Mutational analysis of a minibinder against an M15 family metallopeptidase

The target was an M15 family metallopeptidase from Bacillales, possibly a single domain of the full protein. The site lay mainly on helices, where leucine, cysteine and alanine residues formed a nonpolar patch bordered by charged side chains. The binder was a helical protein of 83 residues. All structures were computed, and every change in binding reflects a prediction about the interface rather than a measurement.

Target sequence: SFIRLAHSCLDLEVRLTSGYRSAKEQNAVYAQGRSEPGRVVTNAKAGQSYHNYGLAVDFVIIHNNKADYDLNTDRNRNDIPDWQELGELGKALGFEWGGDWNSFPDYPHLQMDFGLSIRQLVAGKRPDEEETAPLADALKPLLD

Starting binder sequence: MSLEELFKKTYAKSNSVTKGRILIAWIILKRAEREGSVNDEAYEFHKLLLMLMVAQNPGNKMIAELARRLDEDLEKIRKKQNQ

Computed backbone of the complex, before any changes:
Amino acid sequence: SFIRLAHSCLDLEVRLTSGYRSAKEQNAVYAQGRSEPGRVVTNAKAGQSYHNYGLAVDFVIIHNNKADYDLNTDRNRNDIPDWQELGELGKALGFEWGGDWNSFPDYPHLQMDFGLSIRQLVAGKRPDEEETAPLADALKPLLD
Amino acid sequence: MSLEELFKKTYAKSNSVTKGRILIAWIILKRAEREGSVNDEAYEFHKLLLMLMVAQNPGNKMIAELARRLDEDLEKIRKKQNQ
């Protein structure tokens, strides 16, 4: 429904680019800009990202069948940058948006921590299935 | 106080989730005002956002007033659209 709502409410086309990431996948992303070429895109090693627990998703704006990473683009001409609108849509749906982070902003990133820190997740704590199941089911269409 | 002033003040004083709900409800209304219509999905989502912002901020008179005024304006557009 995030993708559907972006289109119906904001007139923006969005694609999900990442959801669950395994420990191996997380280490591969971490290597970029360190042991591998490119820009550093995360400070999280395996186990240190909400993606590793299925609690985060990344998105990108699509324009003319290409990803649009320009933070200033306002294609729906409402004087609010498109990335800001999508981050606020994520927040309206109950997500925390990485674009609000001060030290390492991550504009494509949405997460829902259910009150659990990374430290707690590493220790084996998980969201209470009974209390989060209806919310998780309601949110599945937003990710597809 | 104008609707725009109420929107800005309420947005500024709200937590992250509520900020998102206020802004998206505002955007839906302003788009509907420009176009003279609102699609079913945007209309239903607007209703949901208003309900959630009030329910999750009990006793907050600014949020309640903002929600009421946003609802009134979108309902006027929706009713005229369906005539």

Initially, the binder's second helix lay across target residues Glu85, Glu88, Leu89 and Ala92, while its third helix faced Arg4, Leu5, Ser8 and Cys9. Each variant was compared with the parent sequence, the best design at that point.

Should the binder carry F45P, its affinity was predicted to fall sharply. Binder Phe45 had rested against target Leu5, Cys9, Leu89 and Leu93, and without it no reliable complex emerged. Proline probably both vacated this hydrophobic patch and distorted the third helix.

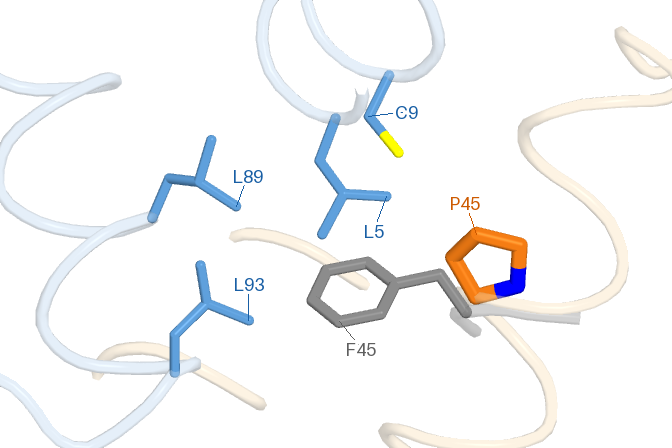
F45P beside target Leu5, Cys9, Leu89 and Leu93, with the old side chain gray, the new one orange and target residues blue. Dashes in these pictures mark polar contacts in a single prediction; the discussion ignores those that don't recur across predictions.

I28V/E41A/F45R made predicted binding much weaker, and the binder could not be placed with confidence. The mutations shortened a side chain touching target Cys9, removed Glu41's salt bridge to target Arg4 and hydrogen bond to Ser8, and put a charge in place of Phe45. Any of these could have contributed.

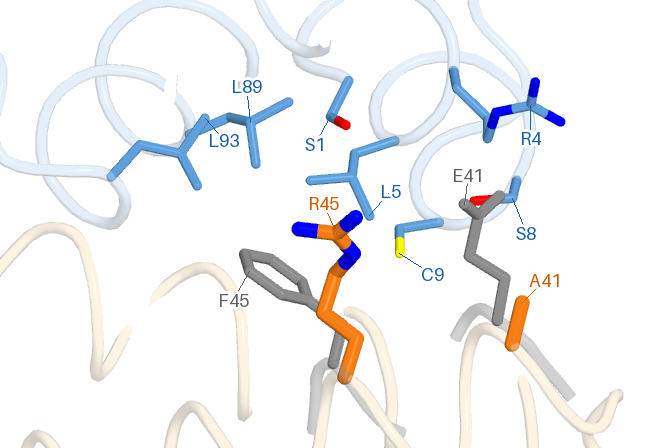
F45R and E41A, laid onto the parent's pose, with target Arg4, Leu5, Ser8 and Leu89.

Against the parent, V17N/I24F/R31F likely lost on binding by a wide margin, leaving the modelled arrangement uncertain. Binder Val17 had touched target Gly94, Ile24 had met Glu88 and Leu89, and Arg31 had hydrogen-bonded to the Ser8 backbone. Phenylalanine cannot donate that bond and may have crowded position 24, but the effects were not separated.

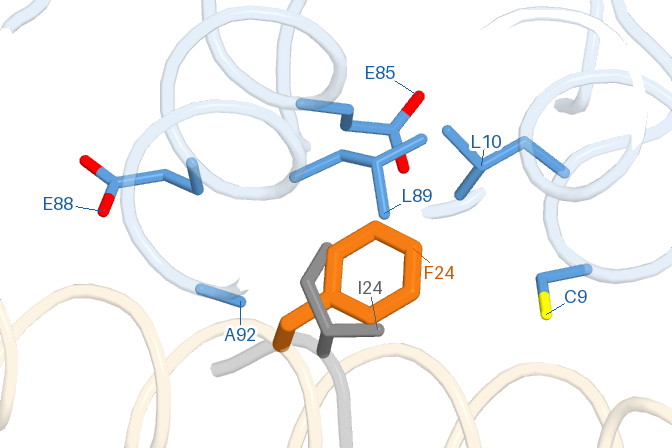
I24F with target Glu88, Leu89 and Ala92.

In the R21N/I27V/E41D variant, predicted recognition of the target was far poorer, with no dependable binding geometry. Binder Arg21 had bonded to the target's Ala92 backbone, Ile27 had touched Leu10, Ile80 and Glu85, and Glu41 had paired with Arg4. Every replacement was shorter or smaller, so lost reach was a plausible cause.

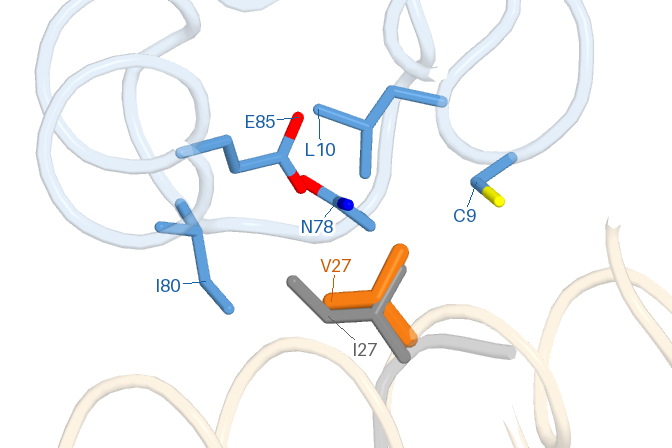
I27V with target Leu10, Ile80 and Glu85.

With the parent as the baseline, R21Y greatly lowered computed affinity. Tyrosine still touched target Ala92 but lost arginine's hydrogen bond to its backbone. Binder Tyr11 also lost its bond to target Glu88, although Arg31 gained contact with target Asp11. Leaving the Ala92 carbonyl without a partner may have been costly.

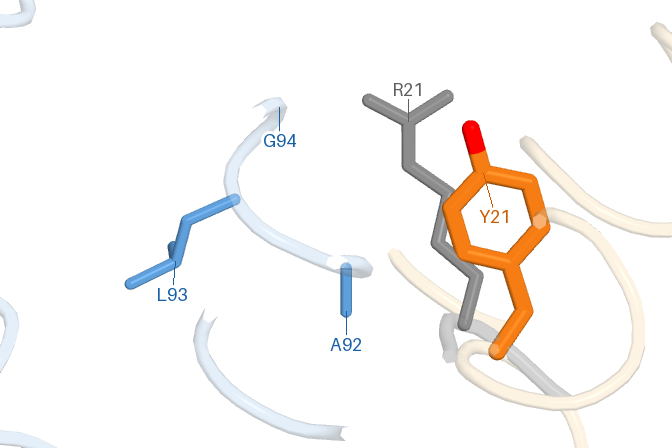
R21Y with target Ala92, Leu93 and Gly94.

Once I24V was in the sequence, expected affinity was essentially unchanged. Valine kept the contact with target Leu89 and gave up that with Glu88, while binder Arg31 again reached target Asp11. A smaller branched side chain apparently sufficed, but the parent was retained.

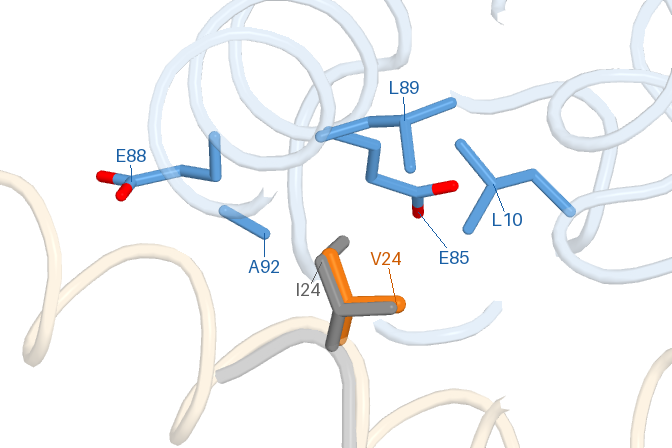
I24V with target Glu88 and Leu89.

With R21I/L52K, the binder's affinity was predicted to rise, and this variant became the parent. Ile21 kept a nonpolar contact with target Ala92 but could not bond to its backbone. Lys52, replacing a leucine with no persistent target contact, now made that hydrogen bond. The pair seemed to divide arginine's former tasks, which could explain the contrast with R21Y, although neither mutation was tested alone.

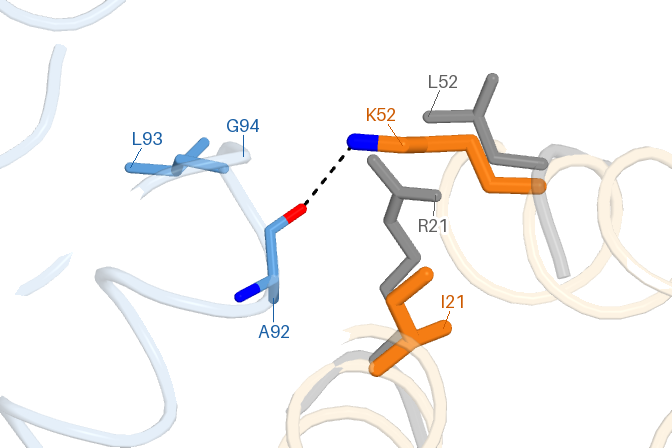
R21I and L52K with target Ala92, Leu93 and Gly94.

K19N/I24W made modelled binding far weaker and yielded no trustworthy complex. Binder Lys19 had only grazed target Glu88, whereas Ile24 sat against Glu88 and Leu89. The bulk of tryptophan was the likelier cause, though the loss of lysine could not be excluded.

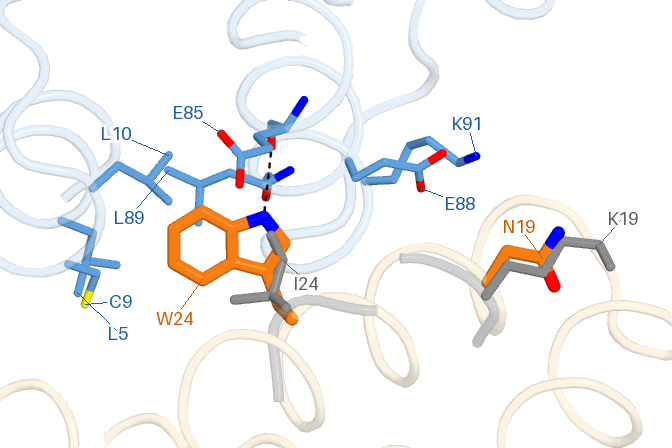
I24W and K19N with target Glu88, Leu89 and Lys91.

Against the parent, V17R was a predicted win on binding and was carried forward. Both valine and arginine only brushed target Lys91, so the contacts did not explain the gain.

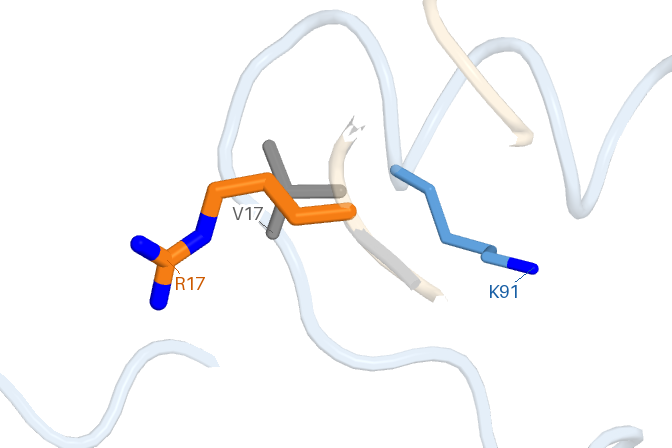
V17R with target Lys91.

In the N15D variant, computed recognition was about equal to that of the parent, which was kept. This binder loop position made no lasting target contact as either residue, consistent with its tolerance of a new charge.

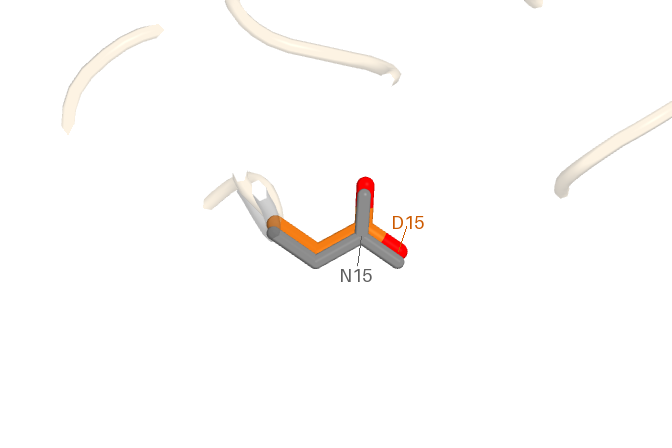
N15D, with no target residue close enough to be drawn.

Relative to the parent, Y11R/I28Y lowered predicted affinity severely, and the binder's placement became unreliable. Binder Tyr11 had hydrogen-bonded to target Glu88, and Ile28 had lain against Cys9. An aromatic ring may not have fitted beside the cysteine, but neither mutation was isolated.

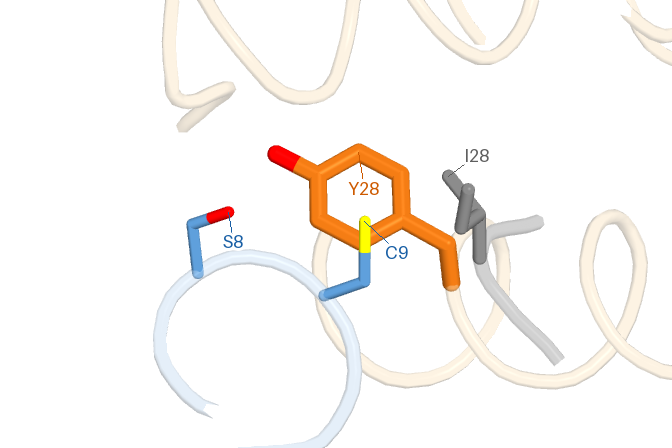
I28Y with target Ser8 and Cys9.

Once N39D was introduced, expected affinity was much lower. Binder Asn39 had hydrogen-bonded to the backbone of target Ser8, which aspartate scarcely reached. Binder Arg31 exchanged its bond to the target's Cys9 backbone for one to His7 and a salt bridge with Asp11, while binder Ser16 and Ile27 lost target Asp100 and Ile80, respectively. Aspartate has the shape of asparagine but lacks its amide donor, which suggested that this loop needed to donate a hydrogen bond.

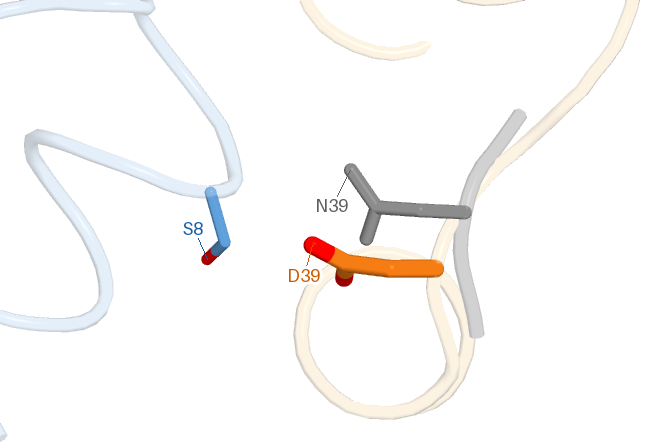
N39D with target Ser8.

Should the binder carry L74M, its affinity was predicted to hold roughly steady. Neither side chain at this fourth-helix position engaged the target consistently, and the mutation was not adopted.

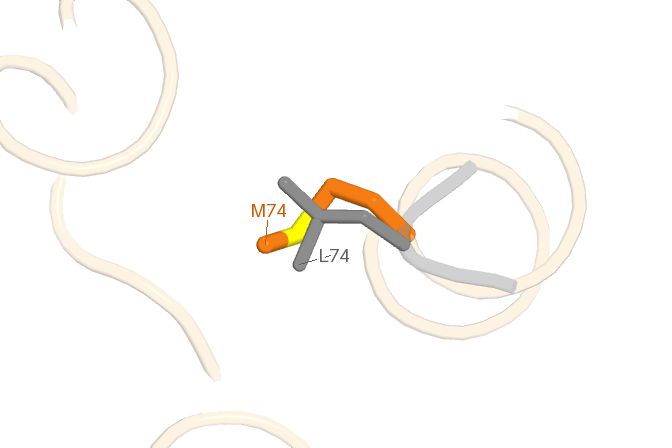
L74M, with no target residue near enough to be shown.

Y11K/G20A/R34T made predicted binding stronger and gave the next parent. Binder Gly20 had offered a backbone hydrogen bond to target Glu88, whereas alanine nestled against Glu88, Lys91 and Ala92. Lys11 gave up tyrosine's bond to Glu88, and Thr34 lost arginine's marginal contact with target Asn76, Arg77 and Asn78. Elsewhere, binder Arg31 gained target Asp11 and Ser16 lost target Asp100. The added methyl group plausibly filled a gap and steadied the helix, but credit belonged to the combination.

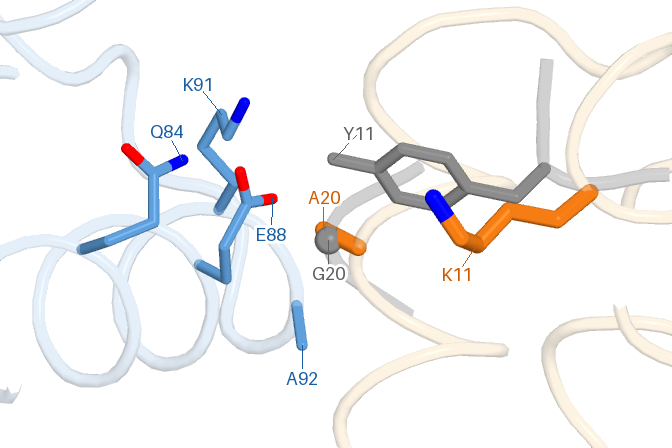
G20A and Y11K with target Glu88, Lys91 and Ala92.

Against this parent, I21V/A42F likely lost heavily on binding, and no convincing complex was modelled. Binder Ile21 had touched target Ala92, and Ala42 had sat against Cys9. A space suited to a methyl group probably could not accept a phenyl ring, though the smaller valine may also have mattered.

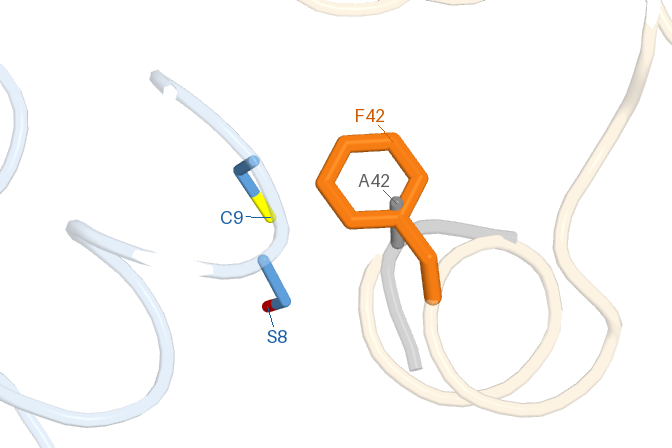
A42F, laid onto the parent's pose, with target Ser8 and Cys9.

In the A20D/I21M variant, predicted recognition was much poorer. Asp20 formed a salt bridge with target Lys91 but brought its negative charge close to Glu88, and Met21 barely reached Ala92. Binder Ser16 and Lys52 lost their hydrogen bonds to target Lys91 and the Ala92 backbone, respectively. Repulsion and looser packing together appeared to outweigh the new ion pair.

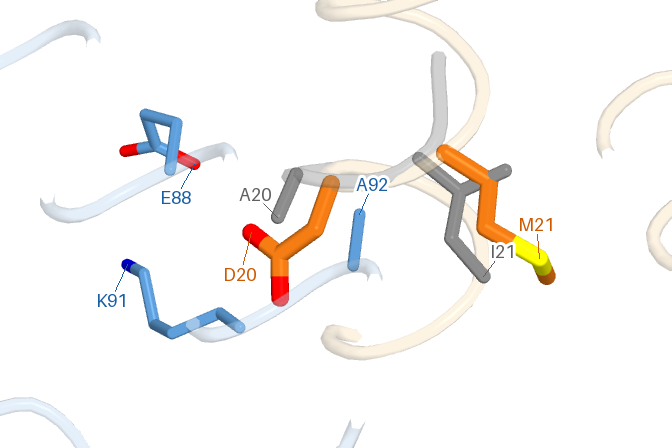
A20D and I21M with target Glu88, Lys91 and Ala92.

With the parent as the baseline, A42R/F45I sharply reduced computed affinity and left the binding mode unresolved. A long, charged side chain replaced the alanine facing target Cys9, and isoleucine replaced the ring spanning Leu5, Cys9, Leu89 and Leu93. Crowding at one position and underfilling at the other were both plausible.

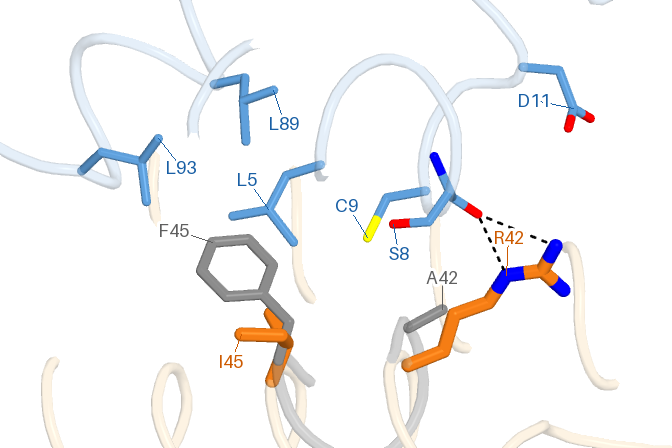
F45I and A42R with target Leu5, Cys9, Leu89 and Leu93.

Once A20H/F45W/L49G was in the sequence, expected affinity was far lower, with no credible docked structure. Larger rings replaced binder Ala20 and Phe45, both closely fitted to the target, while glycine replaced a leucine that had skimmed target Ala92. Steric clashes or a destabilized third helix could have been responsible.

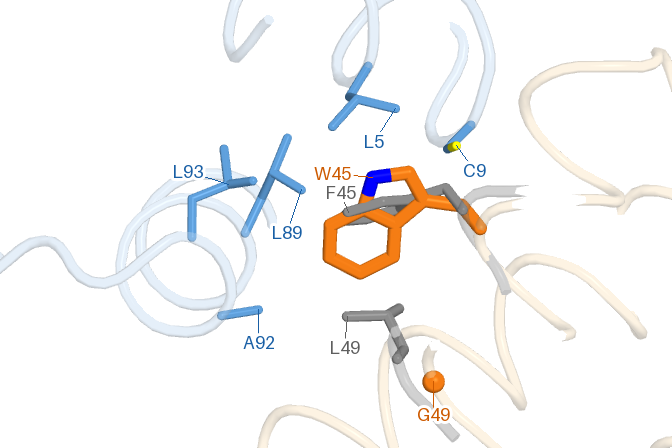
F45W and L49G with target Leu5, Leu89, Ala92 and Leu93.

With A20G/R31L, affinity was predicted to fall steeply. Gly20 made only faint contact with target Glu88 and Ala92. Leu31 merely grazed target Cys9, losing arginine's hydrogen bonds to the Ser8 and Cys9 backbone and its contact with Asp11. Since earlier parents had tolerated glycine, the loss of arginine may have weighed more, though this was not tested separately.

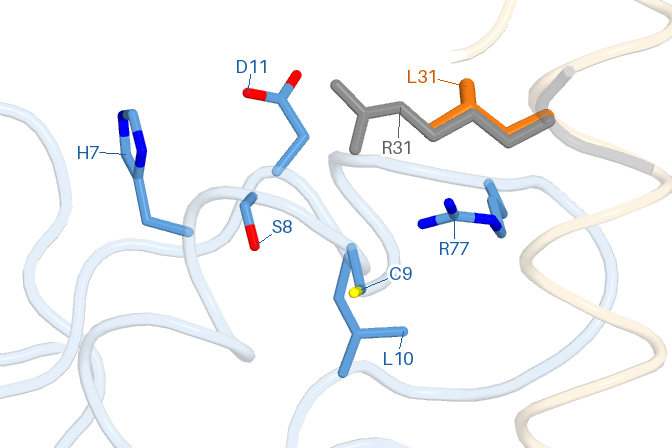
R31L with target Ser8, Cys9 and Asp11.

The best design overall was the variant produced by Y11K/G20A/R34T, which also inherited R21I/L52K and V17R. It had a confidently modelled interface and was predicted to bind far better than the starting design.

Final binder sequence: MSLEELFKKTKAKSNSRTKAIILIAWIILKRAETEGSVNDEAYEFHKLLLMKMVAQNPGNKMIAELARRLDEDLEKIRKKQNQ

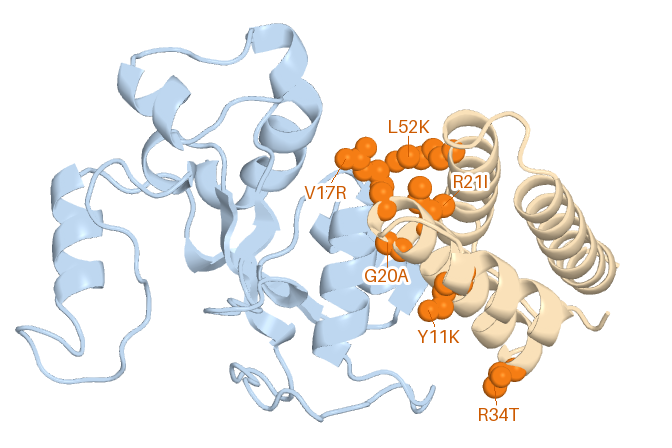
The final complex, with the target pale blue, the binder pale orange and side chains that differ from the start as orange spheres.

Taken together, the predictions favored a closely fitted nonpolar core. Binder Phe45 covered target Leu5, Cys9, Leu89 and Leu93, flanked by a small Ala42 and branched Ile28 at Cys9. Isoleucine or valine suited position 24 against target Leu89, with Ile27 beside Ile80 and Glu85, Ala20 between Glu88 and Lys91, and Ile21 against Ala92. Around this core, they favored donors to the target backbone: Asn39 to Ser8, Arg31 to Ser8 and Cys9, and Lys52 to Ala92. Binder Glu41 paired with target Arg4, Ser16 bonded to Lys91, and arginine was preferred to valine at position 17 for reasons that remained unclear.

The predictions disfavored proline at binder position 45, aspartate at 39 and tyrosine in place of Arg21. Less certainly, because the mutations came in groups, they argued against bulky residues at 20, 24, 28 and 42, an acid near target Glu88, and any replacement of Phe45, Arg31 or Glu41.